# Side-chain replacements in an antibody against a DUF4145 domain-containing protein

The target is a bacterial DUF4145 domain-containing protein: MAEGDKWDTPFVVFPQTDVRVNPNAPKEIRAAFEEACACYRSQAYTASAIMCRKTIEGVCAEHGVAERNLSLSLKKMKEVGLIDERLFEWSDALRIVGNEAAHGVGVSIAQPDARDTIEFTNAILDYMFSYRDRFEQFKKRRAGDA

The starting antibody Fv, numbered sequentially along each chain: VH: QVQLQESGPGLVKPSETLSLTCTVSGFPVADGIWHWVRQAPGKGLEWLGVIAPFGIIAYNTPFTSRLTISVDTSKNQFSLKLSSVTAADTAVYYCARSRGSGLAHWGQGTLVTVSS VL: EIVLTQSPDFQSVTPKEKVTITCRASQSVIDTLHWYQQKPDQSPKLLIKHATTLNSGIPSRFSGSGSGTDFTLTINSLEAEDAATYYCQQGEKLPETFGQGTKLEIK

The two are predicted to dock like this:
Amino acid sequence: MAEGDKWDTPFVVFPQTDVRVNPNAPKEIRAAFEEACACYRSQAYTASAIMCRKTIEGVCAEHGVAERNLSLSLKKMKEVGLIDERLFEWSDALRIVGNEAAHGVGVSIAQPDARDTIEFTNAILDYMFSYRDRFEQFKKRRAGDA
Amino acid sequence: QVQLQESGPGLVKPSETLSLTCTVSGFPVADGIWHWVRQAPGKGLEWLGVIAPFGIIAYNTPFTSRLTISVDTSKNQFSLKLSSVTAADTAVYYCARSRGSGLAHWGQGTLVTVSS
Amino acid sequence: EIVLTQSPDFQSVTPKEKVTITCRASQSVIDTLHWYQQKPDQSPKLLIKHATTLNSGIPSRFSGSGSGTDFTLTINSLEAEDAATYYCQQGEKLPETFGQGTKLEIK
């Protein structure tokens, strides 16, 4: 039989372990998101979503929106224009996924949904620490011409 | 403005399935956080469950085996099914929306009576 | 599960007086404690969000205070239209829970 020749399937770490985090992002935010990705690779999907929630909490704190709970932090982020209504609603949905509630109320996250939370969290990190900063610098160059 | 309206049969026989729909206007159902709450006659409010983006669904503990909450994006609705009902399930059923700061929007409520 | 215990269950009050309703949580809910008013045959209405923040359109005679496990709803200068049942609710931990309710009647 000529089928003994198999390549190892490429292991794909999804999301990619090459997480580009804006150099201005705090170490805690990077660490929390890296843990979310590690949980996902281990098929610990609920834990992955919890770490995505913690990552977003860190983003709020980094932008001076350090409220006592995530819901108030996200509301303030929206009020100051850092996120829009849709991003607010989606980020707030992650509030429901909590450490203490994961075992008691039937909260569970399937693999496709955990992937979506990681992709969403990564997009928030890119928006806040990469794209928003680059866009603001572009606007300054066009206005200043110096 | 977001508006919520419950609909469904007002009378359900014991052991059958109670089925209700909440029609949402003014906001995409796929993007919101939606709750079901009920109130037995003369009693207090009881939280039943929530459905939210990213496939997040949670049920109150007594209902985990017989409650299903789902979304129909094509009709902009979310629904409740409660199986194996008894007289104890007679209540006014409310749908509600949270925006991270409590339940700010409520439907008008619909009475469901479980009786032979 | 976090149990919310309201006090009193029932109170008959005179217009223009100050009314205080308490809500005690069996464990900390930080400040994720909300207050609702429900009049007969009506849906609940959100009054106070996150313990202290007045919801839009709510009269300023309503106020909330507290954090952690002990919370208070205050109605300064009660009006006849405030006759209703009041509920506290926590959204910090699943399952979300409501207090048993406090019914206010006007003498």
């Amino acid at each position: 039989m000529a089928e003994g020749d198999k390549w190892d399937t490429p292991f794909v770490v999804f999301p990619q372990t090459d997480v580009r985090v804006n150099p201005n992002a705090p170490k805690e935010i990077r660490a929390a998101f890296e843990e979310a990705c590690a949980c996902y690779r281990s098929q610990a999907y609920t834990a992955s979503a919890i770490m995505c929630r913690k990552t977003i909490e860190g983003v709020c704190a980094e932008h001076g929106v350090a409220e006592r709970n995530l819901s108030l932090s996200l509301k303030k982020m929206k009020e100051v224009g850092l996120i829009d209504e849709r991003l607010f609603e989606w980020s707030d949905a992650l509030r429901i996924v909590g450490n203490e509630a994961a075992h008691g109320v039937g909260v569970s996250i399937a693999q496709p949904d955990a992937r979506d939370t990681i992709e969403f969290t990564n997009a928030i990190l890119d928006y806040m620490f990469s794209y928003r900063d680059r866009f603001e610098q572009f606007k300054k160059r066009r206005a200043g011409d110096a | 403005q977001v508006q919520l309206q419950e609909s469904g049969p007002g009378l359900v026989k014991p052991s059958e399935t109670l089925s209700l729909t909440c029609t949402v206007s003014g906001f995409p159902v796929a993007d919101g956080i939606w709750h079901w709450v009920r109130q037995a006659p003369g009693k207090g409010l009881e939280w039943l469950g929530v459905i939210a983006p990213f496939g997040i669904i949670a049920y109150n503990t007594p209902f985990t085996s017989r409650l299903t909450i789902s979304v129909d994006t094509s009709k902009n609705q979310f629904s409740l099914k409660l199986s194996s009902v008894t007289a104890a399930d007679t209540a006014v059923y409310y749908c509600a929306r949270s925006r991270g700061s409590g339940l700010a929007h409520w439907g008008q409520g619909t009475l469901v009576t479980v009786s032979s | 599960e976090i149990v919310l215990t309201q006090s009193p269950d029932f109170q008959s009050v005179t217009p223009k007086e100050k009314v205080t309703i308490t809500c005690r949580a069996s464990q900390s809910v930080i400040d994720t404690l909300h207050w609702y008013q429900q009049k007969p045959d009506q849906s609940p209405k959100l009054l106070i969000k996150h313990a202290t923040t007045l919801n839009s359109g709510i009269p300023s005679r309503f106020s909330g205070s507290g954090s952690g496990t002990d919370f208070t709803l205050t109605i300064n200068s009660l009006e006849a239209e405030d006759a209703a049942t009041y509920y506290c609710q926590q959204g910090e931990k699943l399952p979300e829970t409501f207090g048993q309710g406090t019914k206010l009647e006007i003498k």

All structures and binding changes described here are computed by a model, and none is measured.

1. This variant changes heavy-chain phenylalanine 54 to tyrosine and light-chain glutamate 92 to lysine. The starting design serves as the reference, and its placement on the target is too uncertain to assign contacts to either residue. Predicted affinity falls. The variant, with an added hydroxyl in CDR-H2 and a reversed charge in CDR-L3, cannot be placed reliably either, so contacts offer no explanation.

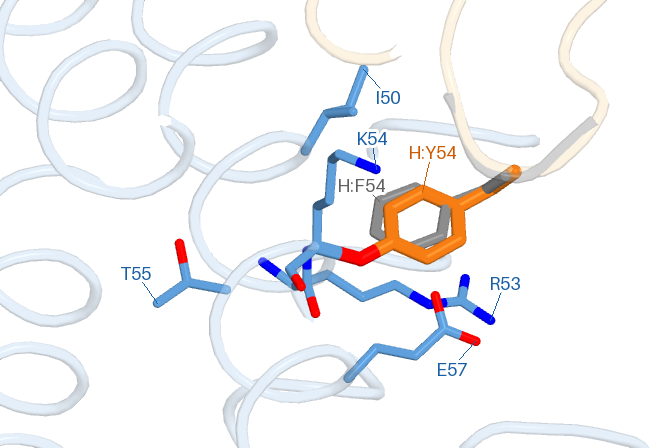
Heavy-chain phenylalanine 54 (gray) to tyrosine (orange), with the old binder laid onto the new pose and target Ile50, Arg53, Lys54, Thr55 and Glu57 in blue. Dashes in these pictures mark polar contacts in a single prediction; the text goes by what most predictions agree on, which may be fewer bonds.

2. Heavy-chain arginine 99 to serine, in CDR-H3, is paired with light-chain isoleucine 30 to arginine, in CDR-L1. Neither original residue has dependable contacts in the reference. The pair is computed to be unfavorable. The binding mode stays unresolved, and so does the cause.

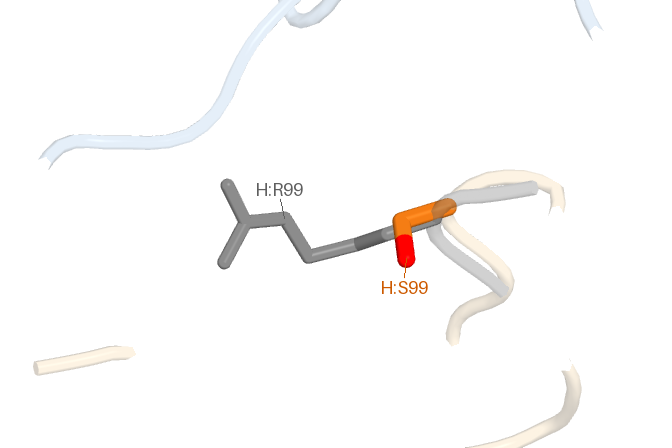
Heavy-chain arginine 99 to serine, with the old binder laid onto the new pose and no target residue near enough to draw.

3. The replacement is light-chain glycine 91 to serine, in CDR-L3, where the glycine's surroundings are likewise uncertain. Predicted affinity rises, and this variant becomes the reference. The antibody now has a credible position on the target, with Ser91 just grazing target Arg95 and Asn99. Such light contact hardly explains the gain. Serine is less flexible than glycine, so it may help by steadying the loop.

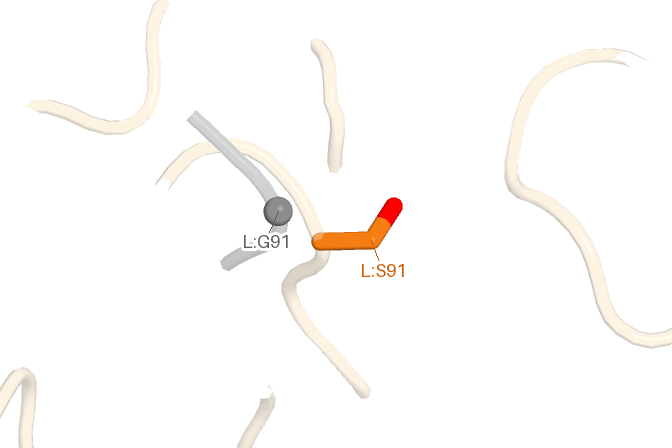
Light-chain glycine 91 to serine, with no target residue near enough to draw.

4. Heavy-chain arginine 99 to serine now accompanies light-chain isoleucine 30 to lysine. In the reference, Arg99 forms a salt bridge with target Glu85 while lying near the like charge of target Lys78, and Ile30 rests against target Arg68. Predicted affinity falls sharply. The complex is no longer well defined. Losing the salt bridge and setting a positive charge beside Arg68 could both contribute, but their effects cannot be separated.

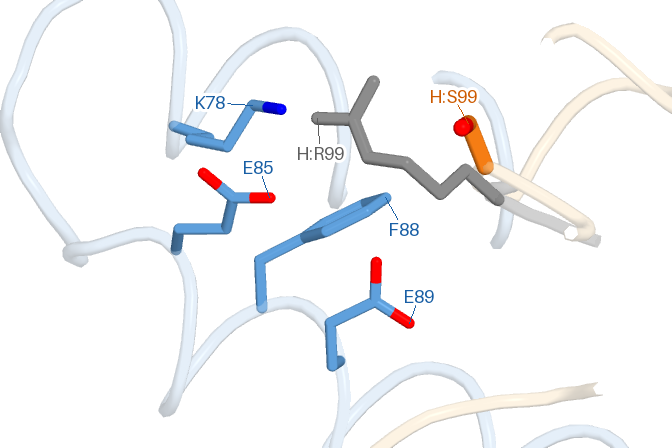
Heavy-chain arginine 99 to serine, near target Lys78, Glu85, Phe88 and Glu89.

5. Heavy-chain phenylalanine 54 to valine is tested alone. The ring lies against a largely hydrophobic patch on the target's helices, formed by Trp90, Ala93, Leu94, Asp116, Thr117 and Phe120. This replacement is computed to be strongly unfavorable. No trustworthy arrangement emerges, probably because valine, which is short and branches near the backbone, cannot cover the same surface.

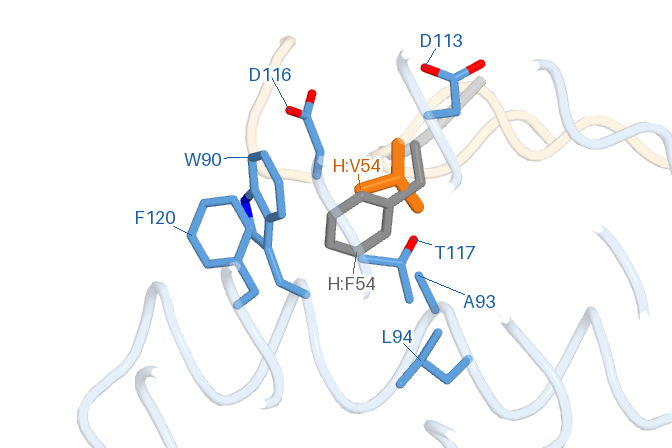
Heavy-chain phenylalanine 54 to valine, among target Trp90, Ala93, Leu94 and Phe120.

6. This variant combines heavy-chain phenylalanine 54 to leucine with light-chain isoleucine 30 to glutamate. Phe54 occupies the hydrophobic patch, and Ile30 contacts target Arg68. Predicted affinity is essentially unchanged, so the reference stays. Leu54 keeps target Trp90, Leu94, Asp116 and Phe120, suggesting that a long enough aliphatic side chain can stand in for the ring. Glu30 only brushes Arg68 despite their opposite charges. Elsewhere, heavy-chain Val50 and Ile56 gain contact with target Ile96 and Leu94, respectively. Light-chain Leu94 trades target Glu100 for Val105, and light-chain Lys93 leaves target His103. These gains and losses may cancel.

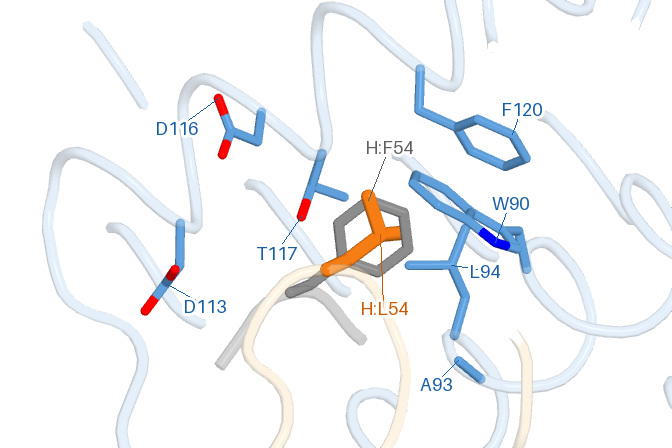
Heavy-chain phenylalanine 54 to leucine, among target Trp90, Leu94, Asp116 and Phe120.

7. Heavy-chain phenylalanine 54 to tyrosine comes with light-chain threonine 53 to tryptophan. Phe54 sits against the patch around target Trp90, while Thr53, in CDR-L2, makes glancing contact with target Lys75. Predicted affinity falls steeply. The model cannot settle on a binding mode. A hydroxyl may be costly to bury in the patch, or the bulky tryptophan may crowd the interface. Both Tyr54 variants fare poorly, though neither isolates that replacement.

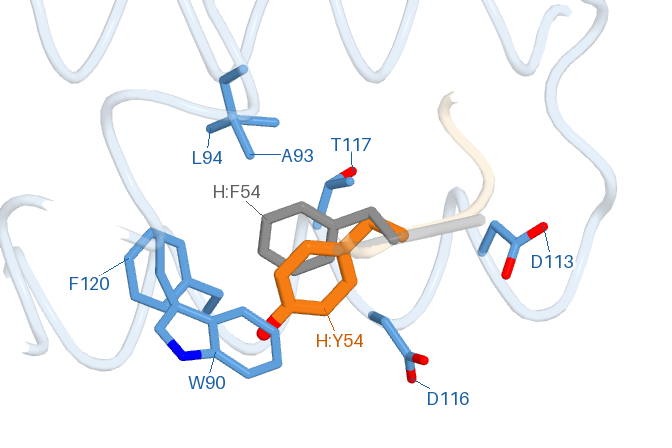
Heavy-chain phenylalanine 54 to tyrosine, overlaid on the reference pose near target Trp90, Asp116, Thr117 and Phe120.

8. The replacement is heavy-chain aspartate 31 to leucine, in CDR-H1. Asp31 nestles against target Arg86 and Trp90, forming a salt bridge with the arginine and a hydrogen bond with the tryptophan. The change is computed to be highly unfavorable. New contacts cannot be assigned with confidence. Leucine has a similar branched shape but can make neither polar interaction, which suggests that the carboxylate is what matters here.

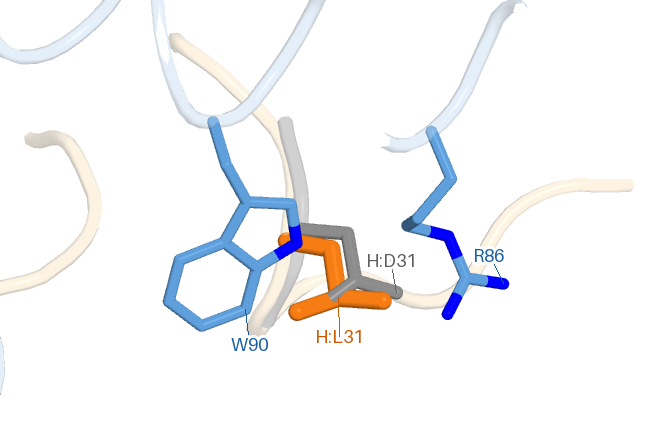
Heavy-chain aspartate 31 to leucine, overlaid on the reference pose beside target Arg86 and Trp90.

9. This variant changes light-chain histidine 50 to phenylalanine and light-chain leucine 94 to phenylalanine. His50, in CDR-L2, leans on target Leu72, while Leu94, in CDR-L3, meets the target loop at Asn99 and Glu100. Predicted affinity falls a long way. The antibody's placement becomes doubtful. Removing histidine's polar atoms or pressing a larger side chain against the loop could be responsible.

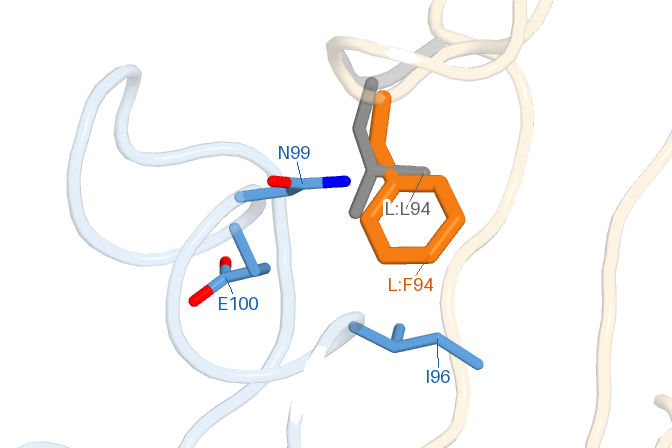
Light-chain leucine 94 to phenylalanine, overlaid on the reference pose near target Ile96, Asn99 and Glu100.

10. Light-chain lysine 93 to aspartate reverses a charge in CDR-L3, where the lysine lies against target His103. The reversal is computed to be very unfavorable. It leaves no dependable picture of the complex. Losing His103 is unlikely to be the whole reason, since variant 6 gives up that contact at no net cost. The negative charge or an altered loop shape may matter more.

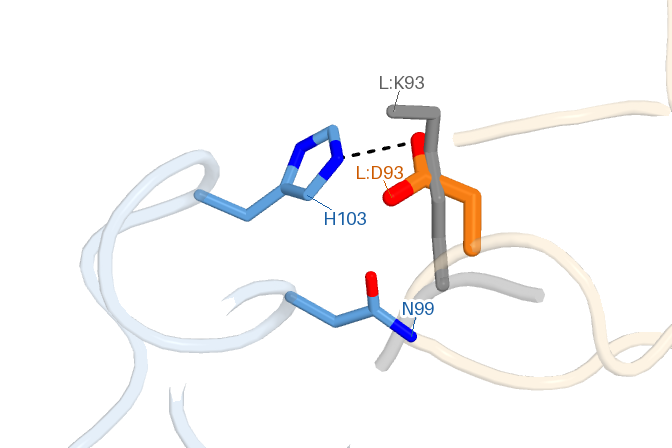
Light-chain lysine 93 to aspartate, near target Asn99 and His103.

11. Heavy-chain isoleucine 57 to phenylalanine, in CDR-H2, is paired with light-chain threonine 53 to tryptophan. The original residues only skim target Val107 and Lys75, respectively. Predicted affinity falls by a large margin. The interface is again uncertain, perhaps because these lightly touching positions lack room for large rings. Trp53, shared with variant 7, is a plausible culprit but is not tested alone.

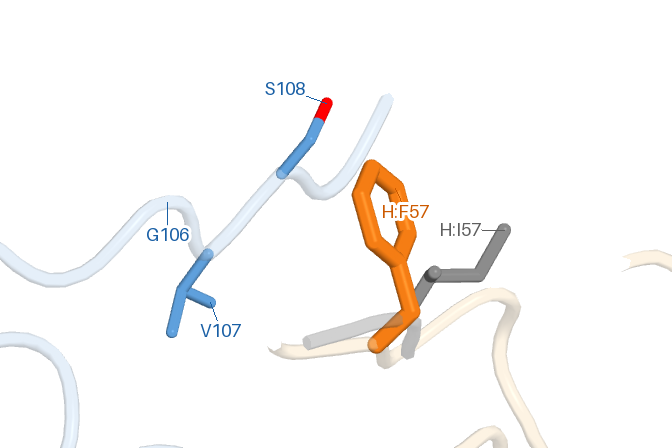
Heavy-chain isoleucine 57 to phenylalanine, beside target Gly106, Val107 and Ser108.

12. The replacement is heavy-chain glycine 102 to glutamate, at a CDR-H3 position with no consistent target contact. Predicted affinity rises sharply, and this variant, which retains light-chain Ser91, becomes the reference. Glu102 forms a salt bridge with target Lys75, which also gains a hydrogen bond with light-chain His50. The backbone hydrogen bond of heavy-chain Gly100 moves from target Asp92 to Arg95. Light-chain Leu94 gains a backbone-to-backbone hydrogen bond with target Asn99, while light-chain Lys93 loses target His103. The new charge pair probably drives the gain and may help seat the neighboring loops.

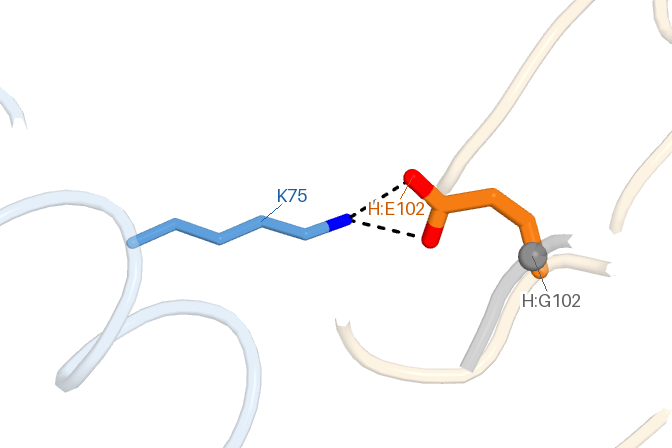
Heavy-chain glycine 102 to glutamate, beside target Lys75.

13. This variant joins heavy-chain phenylalanine 54 to leucine with light-chain leucine 94 to valine. In the reference, Phe54 contacts target Trp90, Leu94, Asp116, Thr117 and Phe120. Light-chain Leu94 lies against target Asn99, Glu100 and Val105, with backbone hydrogen bonds to Asn99 and Ala101. The pair is computed to be favorable and is carried into the reference. Leu54 keeps the ring's partners except target Leu94, and Val94 exchanges the old loop contacts for target Val107. Heavy-chain Ala52 takes over target Ala93 from heavy-chain Ile33. Target Arg95 gains contact with heavy-chain Ser101 and a salt bridge with light-chain Glu96. The smaller side chains may let the antibody settle around Arg95, although neither can be credited alone.

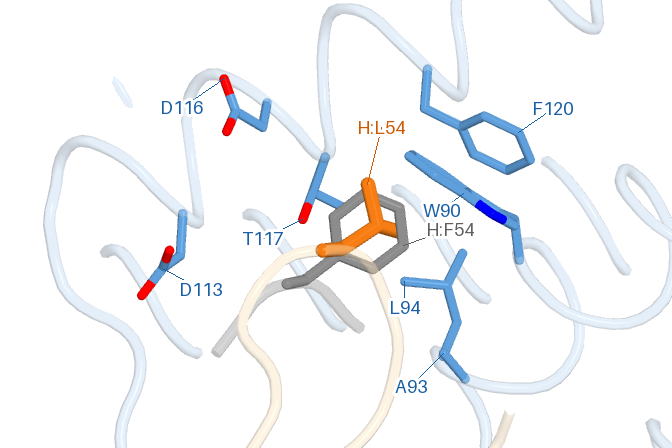
Heavy-chain phenylalanine 54 to leucine, among target Trp90, Asp116, Thr117 and Phe120.

14. The replacement is heavy-chain isoleucine 33 to arginine, in CDR-H1, where the isoleucine rests against target Asp92. Predicted affinity falls steeply, and the reference is kept. The variant has no convincing position on the target. Although the nearby aspartate offers an opposite charge, arginine may be too long for the space or too costly to bury.

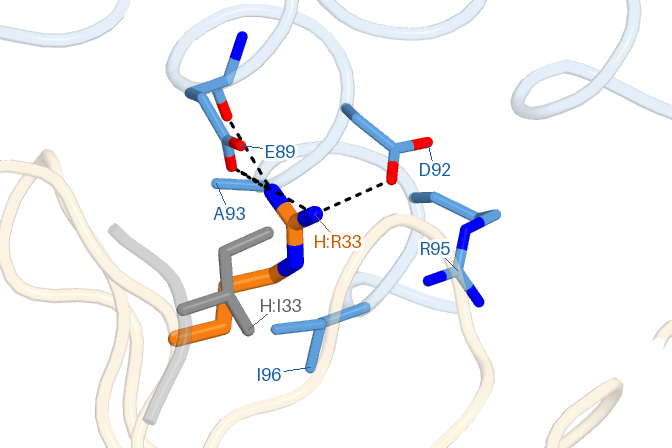
Heavy-chain isoleucine 33 to arginine, near target Glu89, Asp92, Ala93, Arg95 and Ile96.

The best design overall is variant 13, with predicted affinity far above that of the starting antibody. It carries heavy-chain Leu54 and Glu102 with light-chain Ser91 and Val94, and its interface is modelled with confidence.

Its sequence: VH: QVQLQESGPGLVKPSETLSLTCTVSGFPVADGIWHWVRQAPGKGLEWLGVIAPLGIIAYNTPFTSRLTISVDTSKNQFSLKLSSVTAADTAVYYCARSRGSELAHWGQGTLVTVSS VL: EIVLTQSPDFQSVTPKEKVTITCRASQSVIDTLHWYQQKPDQSPKLLIKHATTLNSGIPSRFSGSGSGTDFTLTINSLEAEDAATYYCQQSEKVPETFGQGTKLEIK

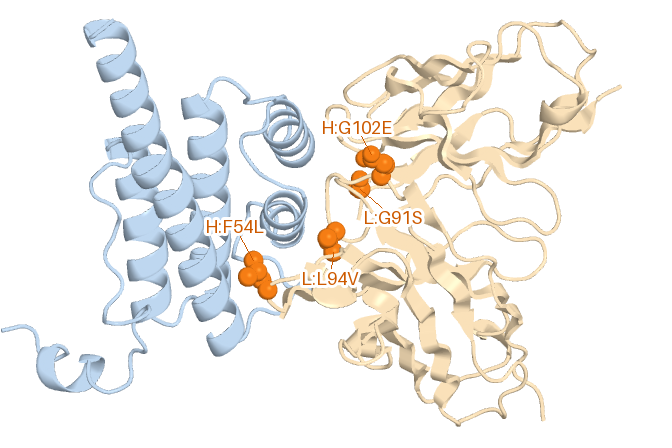
The whole final complex, with the target pale blue, the antibody pale orange and the side chains that differ from the start as orange spheres.

The predictions favor a binder that covers this target's hydrophobic helical surface and pairs with the surrounding charges. Heavy-chain Val50, Ala52, Pro53, Leu54 and Ile56 supply nonpolar contact across target Trp90, Ala93, Leu94, Ile96, Val97 and Phe120. Heavy-chain position 54 suits leucine or phenylalanine. Acidic side chains are favored at heavy-chain positions 31 and 102, facing target Arg86 and Lys75. The modelled interface also pairs light-chain Glu96 with target Arg95, and heavy-chain Arg97 and Arg99 with the acidic area around target Glu85. In the light chain, serine is preferred to glycine at position 91, and valine suits position 94 when combined with heavy-chain Leu54.

The predictions argue against valine at heavy-chain position 54, leucine at heavy-chain 31, arginine at heavy-chain 33 and aspartate at light-chain 93. With less certainty, because the replacements come in pairs, they also discourage removing heavy-chain Arg99, placing a positive charge at light-chain 30, and introducing heavy-chain Tyr54 or Phe57 or light-chain Phe50, Trp53 or Phe94.